Interviewer: The target is an anti-sigma factor antagonist from Dactylosporangium.

Target sequence: MQGRIGGGTVIVVRGDLDYGAAARFRACVERALQPPPGTLYLDLRLVTFVDSSGIGALVAAHGLSERAGSRLVLENPSGALVRTLRTAGLVTLFNLPPA

Starting minibinder: MSPSEKRASLKRQIKELQKIEGLSKDIKMAIEIAVYVLKEFGTSKQFDFLAEMIEQIKKIIKKELSQ

Backbone model:
């Protein structure tokens, strides 16, 4: 699952982030927040595909992190994911650069 | 408005967006994302954010349809 960097926890997400993976991903986030780190990093370098349900899972992860008092940071999102997040109005939620 | 009332209002707005024909694949996906986000959210603050997401989607739709 993870390494620690400066008081943060890292989840490496691998493969497709879709309907089939969403529950496992959410459970992993919940475990990483017990106890909550200062920052929870989601490393998306190894993600091959993300659909609308996968993005819903990322939003859920943000809500879980916020309630626990952790900052959620997306690392290495693909260009396609960033474009989708921008179109959906989610760049400010994830503190991504504006277009 | 209560969280329940905000959810109902946002659900109606999303349904109206779903009826619009001729939208690009990216906009259709953004609307689908809003459906999932509505299901995941439960607090008034979360619904206020979803309202902002929907307004952003509406602006993009207006640009596309005015072309």
């Amino acid at each position: 699952m993870q390494g620690r960097i400066g008081g943060g926890t890292v989840i490496v997400v691998r493969g497709d982030l879709d309907y089939g993976a969403a529950a496992r991903f959410r459970a992993c986030v919940e475990r990483a927040l017990q106890p909550p780190p200062g920052t929870l990093y989601l490393d998306l370098r190894l993600v091959t595909f993300v659909d609308s349900s996968g993005i819903g899972a990322l939003v859920a992860a943000h809500g879980l992190s916020e309630r626990a008092g952790s900052r959620l940071v997306l690392e290495n999102p693909s260009g396609a994911l960033v474009r989708t997040l921008r179109t959906a109005g989610l760049v400010t939620l994830f503190n991504l650069p504006p277009a | 408005m209560s969280p329940s009332e905000k959810r109902a209002s946002l659900k109606r707005q999303i349904k109206e967006l779903q009826k619009i024909e001729g939208l690009s694949k990216d906009i259709k996906m953004a609307i689908e994302i809003a459906v999932y986000v509505l299901k995941e959210f439960g607090t008034s603050k979360q619904f206020d954010f979803l309202a902002e997401m929907i307004e952003q989607i509406k602006k993009i739709i207006k640009k596309e349809l005015s072309q």

Designer: All structures and binding effects here are computed, not measured, and may be mistaken.

Interviewer: Would Met29Ala + Ile33Arg + Phe41Trp + Met53Phe in the binder disrupt binding?

Designer: Yes, predicted binding declines. These substitutions span helix 2, the following loop and helix 3. Neither the starting design nor this variant settles reliably on the target, so contacts can't explain the decline. The starting design remains the incumbent.

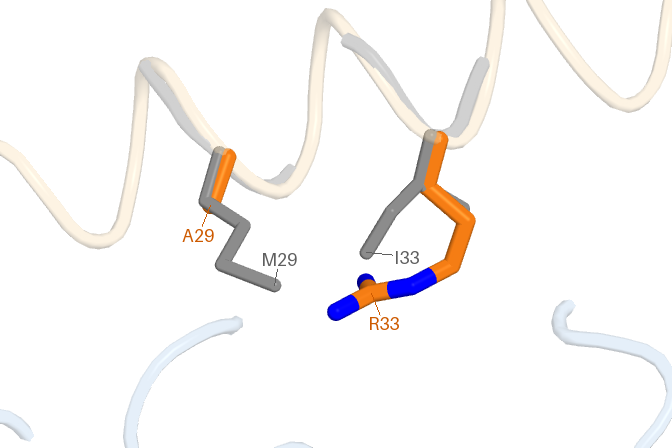
Ile33Arg and Met29Ala, with the old binder laid onto the new pose, old side chains gray and new ones orange; target residues, blue in these close-ups, are too distant to appear. These views use one predicted model apiece and draw its polar contacts as dashes; a bond that most other predictions lack is treated as absent in the text.

Interviewer: If we make Phe41Trp alone, do we lose affinity?

Designer: No, predicted affinity is about the same. The larger ring in the binder's loop rests against target Val59, a reasonable hydrophobic pairing, but it brings no clear advantage and isn't kept.

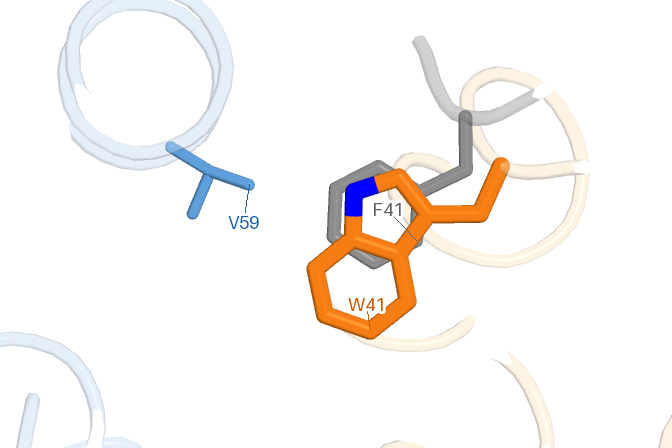
Phe41Trp with target Val59.

Interviewer: Which direction does affinity move with Met53Lys + Ile57Glu?

Designer: Downward, in the prediction. Two hydrophobic side chains on binder helix 3 become charged, which could be costly if they need to be buried. With no dependable pose before or after, that is only a guess.

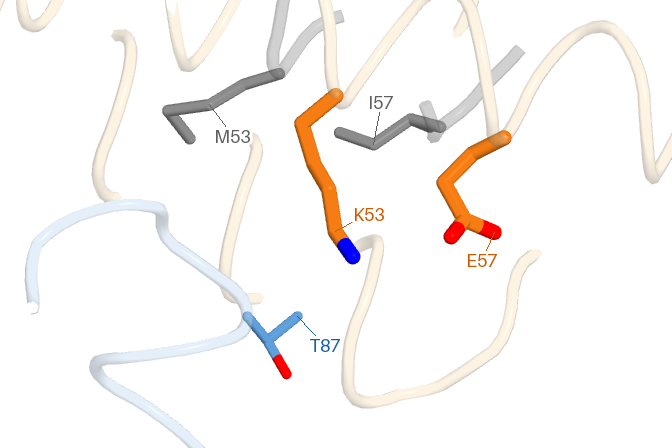
Met53Lys and Ile57Glu with target Thr87, the old binder laid onto the new pose.

Interviewer: Is Ile60Leu likely to make the binder stickier?

Designer: Yes, it is predicted to be far stickier. The binder now takes a definite position, with Leu60 on helix 3 against target Thr87. Leucine branches farther from the backbone than isoleucine and suits helices better, so it may help the helix sit properly, although that contact alone hardly explains so large a gain. This becomes the incumbent.

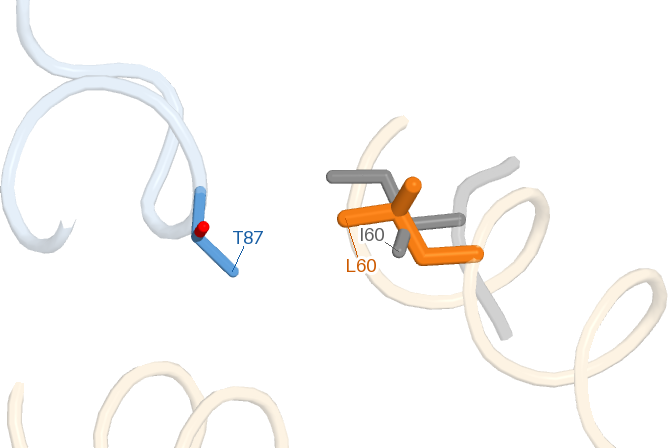
Ile60Leu with target Thr87.

Interviewer: If you tried Asp26Pro + Ala30Gly + Glu32Asp + Gln56Tyr, what would you anticipate?

Designer: A large predicted decline, and the docking becomes uncertain. In the incumbent, Asp26 grazes target Arg83 and Thr87, Ala30 nestles against Thr87 and Ala88, Glu32 hydrogen-bonds to target Ser52, and Gln56 bonds to the backbone of Arg86 and Thr87. Proline and glycine could destabilize helix 2, while the other substitutions alter the reach of hydrogen-bonding groups. Their effects can't be separated.

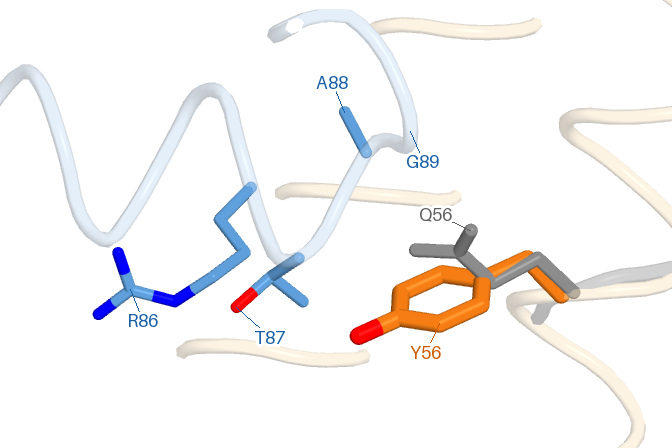
Gln56Tyr with target Arg86, Thr87, Ala88 and Gly89.

Interviewer: Would Ala30Leu + Phe49Pro disrupt binding?

Designer: Yes, severely in the model, with no reliable pose left. Binder Ala30 lies close against target Thr87 and Ala88, where leucine may not fit. Proline removes the ring that Phe49 lays on target Leu93 and may distort helix 3. Either could be responsible.

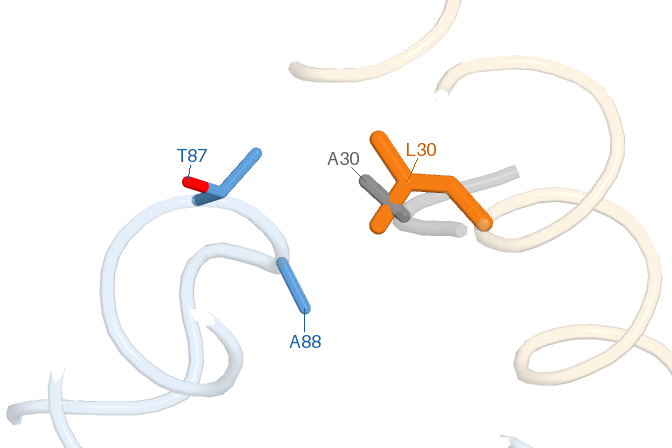
Ala30Leu with target Thr87 and Ala88.

Interviewer: If we make Phe49His + Leu60Trp, do we lose affinity?

Designer: Yes, predicted affinity falls sharply and the binder's placement becomes doubtful. Histidine is a more polar partner for target Leu93 than phenylalanine, and tryptophan is much bulkier than the leucine beside target Thr87. Both are plausible causes, but neither is isolated.

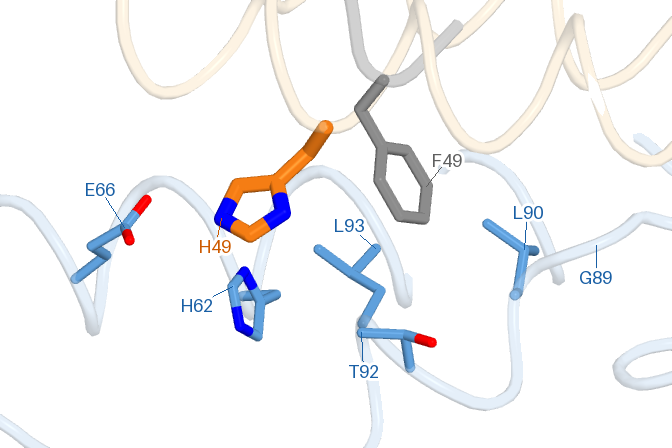
Phe49His with nearby target residues, including Leu90, Thr92 and Leu93.

Interviewer: Which way does affinity move with Ala34Gln + Phe41Trp?

Designer: Upward, as modelled. Ala34 on helix 2 had no lasting contact, whereas glutamine reaches far enough to hydrogen-bond to the backbone of target Ala88. Phe41 touched target Val59, and tryptophan spans both Val59 and Leu93. Elsewhere, binder Glu32 gains packing on target Ser52, Val37 leaves Val59, and Gln56 loses its bond to the Thr87 backbone.

Phe41Trp alone was neutral, but that was before Ile60Leu, so the credit can't be assigned. Both substitutions join the incumbent.

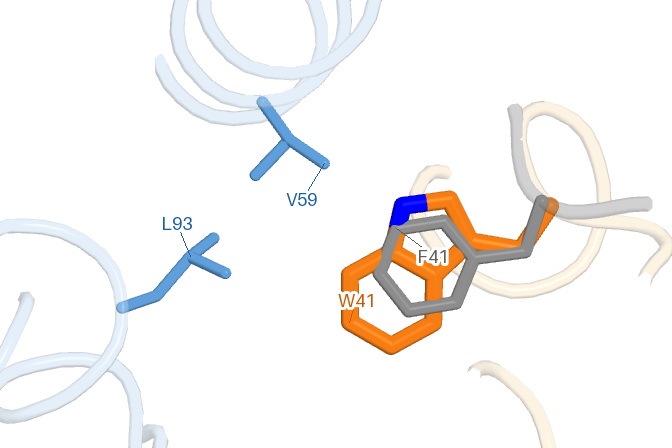
Phe41Trp with target Val59 and Leu93.

Interviewer: Is Ile33Leu likely to make it stickier?

Designer: No, it is predicted to be far less sticky. Ile33 on binder helix 2 fits against target Ser52, Ile55 and Ala88, and with leucine no convincing pose emerges. The two side chains have the same size and similar hydrophobicity, which suggests this spot is particular about shape.

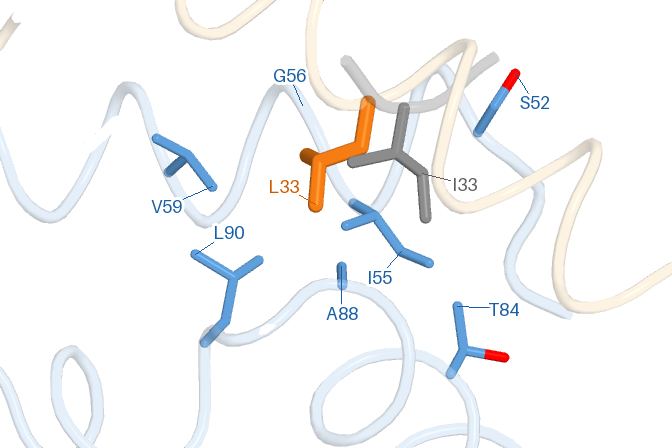
Ile33Leu with surrounding target residues, including Ser52, Ile55 and Ala88.

Interviewer: What would you anticipate from Phe49Met + Ile57Val?

Designer: A decline in predicted binding. Methionine still meets target Leu93, though with a flexible chain in place of a flat ring. Ile57 brushed target Thr87 and Ala88, and the shorter valine brushes only Thr87. Binder Gln34 also loses its bond to the Ala88 backbone. Together these suggest a looser fit.

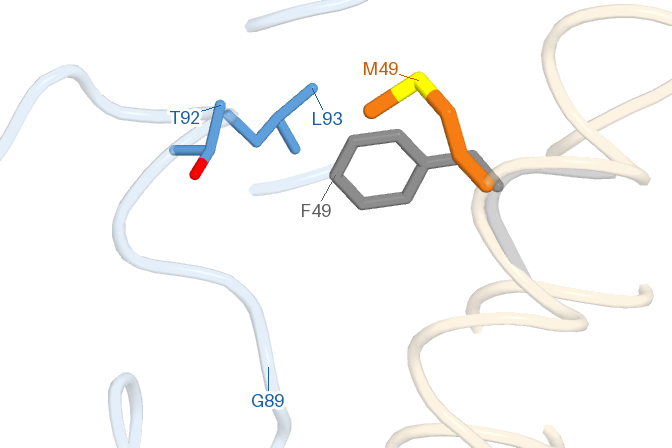
Phe49Met with target Gly89, Thr92 and Leu93.

Interviewer: Would Ala30Leu + Met53Ile disrupt binding?

Designer: Yes, the predicted loss is large and the pose is no longer trustworthy. Binder Met53 lies over target Gly89 and Leu90, where a stiff, branched isoleucine may fit less well. Leucine again risks crowding target Thr87 and Ala88. Both variants containing Ala30Leu fare badly, but each carries another substitution, so it remains only a suspect.

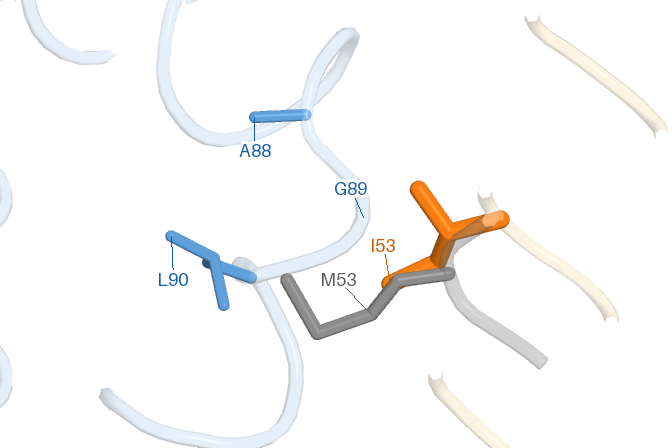
Met53Ile with target Ala88, Gly89 and Leu90.

Interviewer: If we make Asp26Tyr, do we lose affinity?

Designer: Yes, a great deal, by the prediction. In the current incumbent, Asp26 on helix 2 forms a salt bridge with target Arg83. Tyrosine still hydrogen-bonds to that arginine and leans against it, but has no negative charge. I infer that the charge pairing is worth more than the added surface.

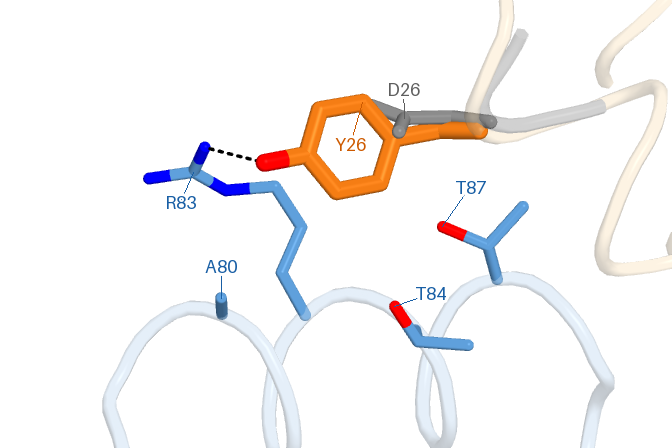
Asp26Tyr with target Ala80, Arg83, Thr84 and Thr87.

Interviewer: Which direction does affinity move with Asp26Ala + Ile27Leu + Phe49Trp + Gln56Ser?

Designer: Steeply downward in the model, leaving no settled pose. Alanine gives up the salt bridge to target Arg83, tryptophan enlarges the ring facing Leu93, and serine shortens a side chain that lightly touched Arg86 and Gly89. Binder Ile27 had no regular contact. The lost charge fits the Asp26Tyr result, though any of the four could contribute.

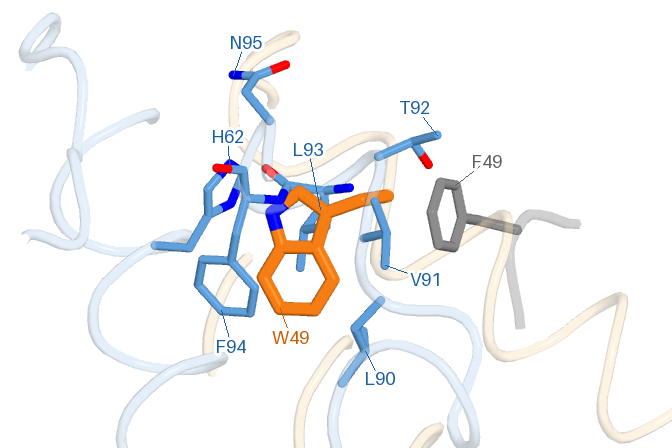
Phe49Trp with target residues including His62, Leu90 and Leu93, the variant laid onto the earlier design's pose.

Interviewer: Is Glu40Val likely to make the binder stickier?

Designer: No, it is expected to be less sticky. Glu40 on helix 2 forms a salt bridge with target Arg26 and lies against target Ala60. Valine keeps the Ala60 contact, and binder Val37 regains Val59, but that apparently doesn't make up for the missing charge pair.

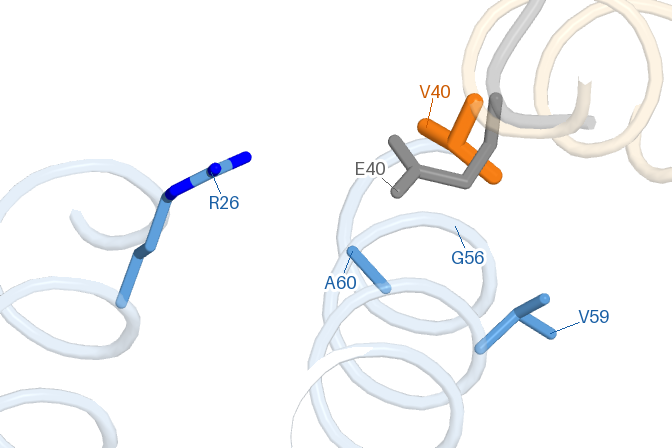
Glu40Val with target Arg26, Gly56, Val59 and Ala60.

Interviewer: If you tried Ile33Ala, what would you anticipate?

Designer: A large computed decline. Of isoleucine's target partners, alanine keeps Ile55 but loses Ser52 and Ala88. Neighboring binder Glu32 also loses its hydrogen bond and packing with Ser52. The small side chain probably leaves this spot underfilled and loosens the helix around it.

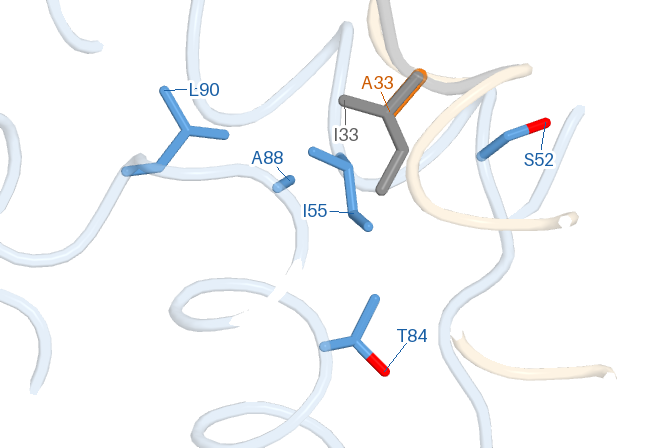
Ile33Ala with target Ser52, Ile55, Thr84, Ala88 and Leu90.

Interviewer: Would Glu32Ser + Glu40Tyr disrupt binding?

Designer: Yes, predicted binding is much weaker. Serine only skims target Ser52, where glutamate had hydrogen-bonded and packed. Tyrosine covers target Gly56 and Ala60 but forfeits the salt bridge to Arg26. Binder Val37 picks up Val59, while Trp41 loses Leu93. As with Glu40Val, new packing doesn't seem to replace polar contacts, though here the blame may be shared.

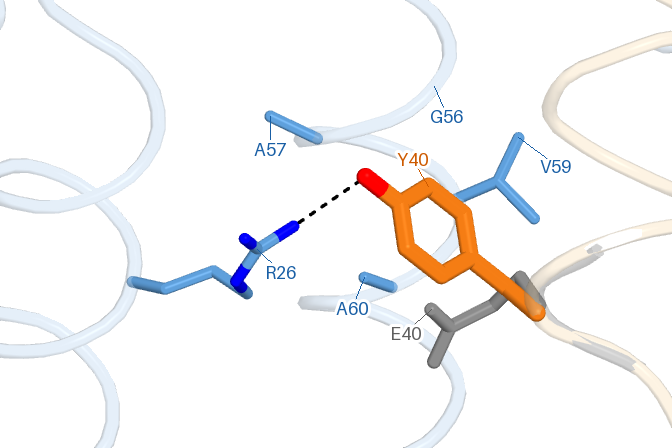
Glu40Tyr with target residues including Arg26, Gly56 and Ala60.

Interviewer: If we make Pro3Ala + Tyr36Glu + Gly42Ser + Glu52Lys, do we lose affinity?

Designer: No, we gain it, according to the prediction. Only binder position 36, on helix 2, stays in touch with the target, and glutamate lies against Ser52 and Ser53 just as tyrosine did. Binder Glu32 even loses its packing on Ser52, so the contacts don't explain the gain. Glutamate may suit those polar serines, or the substitutions in helix 1, the loop and helix 3 may help the binder's own fold. All four enter the incumbent.

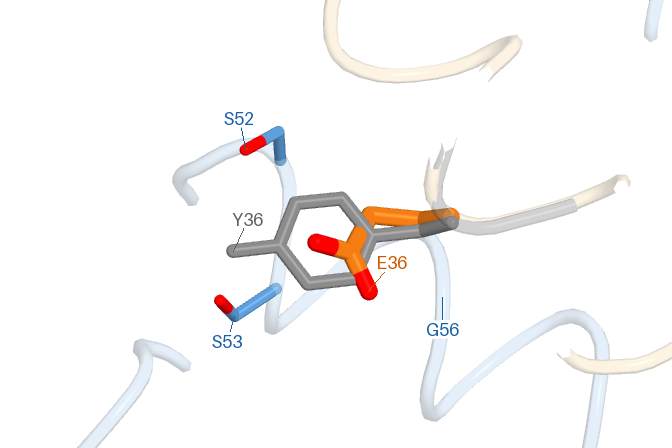
Tyr36Glu with target Ser52, Ser53 and Gly56.

Interviewer: Which direction does affinity move with Ile33Tyr?

Designer: Far downward in the prediction, and the binder no longer docks convincingly. Tyrosine's long ring and hydroxyl probably overfill the space by target Ser52, Ile55 and Ala88. Smaller, larger and differently branched replacements all fare poorly, which points to a close fit for isoleucine.

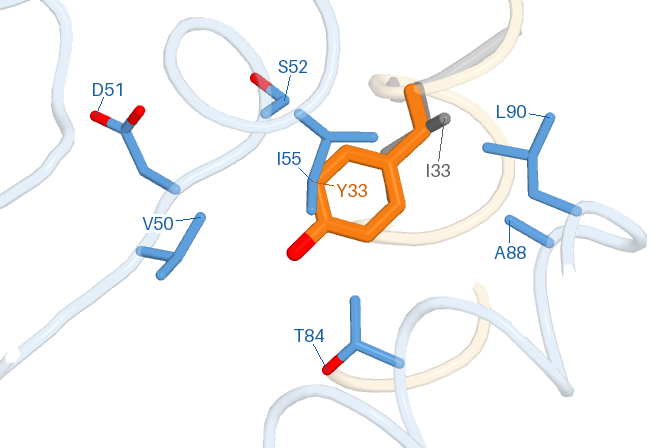
Ile33Tyr with target residues including Ser52, Ile55 and Ala88, the variant laid onto the earlier design's pose.

Interviewer: Is Val35Ile + Glu36Tyr + Phe49Leu + Leu60Ile likely to make it stickier?

Designer: No, the model makes it less sticky. Binder position 35 stays out of contact. Tyr36 adds target Gly56 to its contacts with Ser52 and Ser53, and Glu32 packs against Ser52 again. But Leu49 loses the contact phenylalanine made with target Leu93, and position 60, which only grazes Thr87 with either side chain, reverts to the isoleucine that fared worse earlier. Those two might outweigh the extra packing, though neither is isolated here.

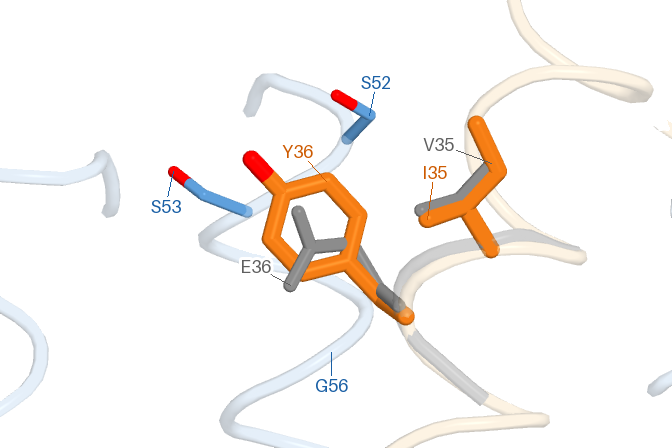
Glu36Tyr and Val35Ile with target Ser52, Ser53 and Gly56.

Interviewer: Which design comes out best overall?

Designer: The one combining Pro3Ala + Ala34Gln + Tyr36Glu + Phe41Trp + Gly42Ser + Glu52Lys + Ile60Leu. It has a confidently modelled interface and is predicted to bind far better than the starting design.

Final sequence: MSASEKRASLKRQIKELQKIEGLSKDIKMAIEIQVEVLKEWSTSKQFDFLAKMIEQIKKLIKKELSQ

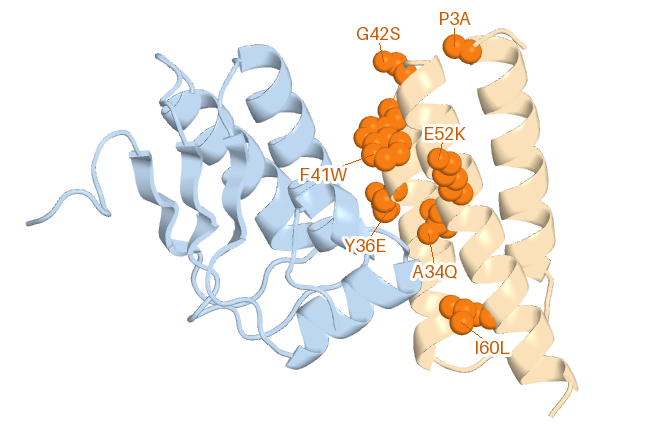
The whole final complex, with the target pale blue, the binder pale orange and side chains that differ from the start as orange spheres.

Interviewer: What does this target want from a binder?

Designer: The predictions favor a closely fitted hydrophobic center on binder helix 2. That means isoleucine at 33 against target Ser52, Ile55 and Ala88, and probably a small residue at 30 against Thr87 and Ala88. Beside them, binder Met29 covers target Asp51, Ser52 and Thr84. The best design extends this surface with Trp41 on target Val59 and Leu93, Phe49 on Leu93, and Met53 over Gly89 and Leu90, although the evidence for those comes mostly from combined substitutions. Leucine is favored over isoleucine at binder position 60, even though its contact ends up slight.

Around that center, the predictions favor acidic side chains facing the target's arginines: Glu40 for Arg26, and Asp26 for Arg83, although that second salt bridge isn't seen in every model. Binder Gln34 and Gln56 reach the target backbone at Ala88 and Arg86, while Glu36 lies against target Ser52 and Ser53.

The predictions argue against reshaping Ile33 or trading the acids at 26 and 40 for uncharged packing. More tentatively, they discourage bulk at 30, replacing Phe49, and putting proline or glycine within the contacting helices.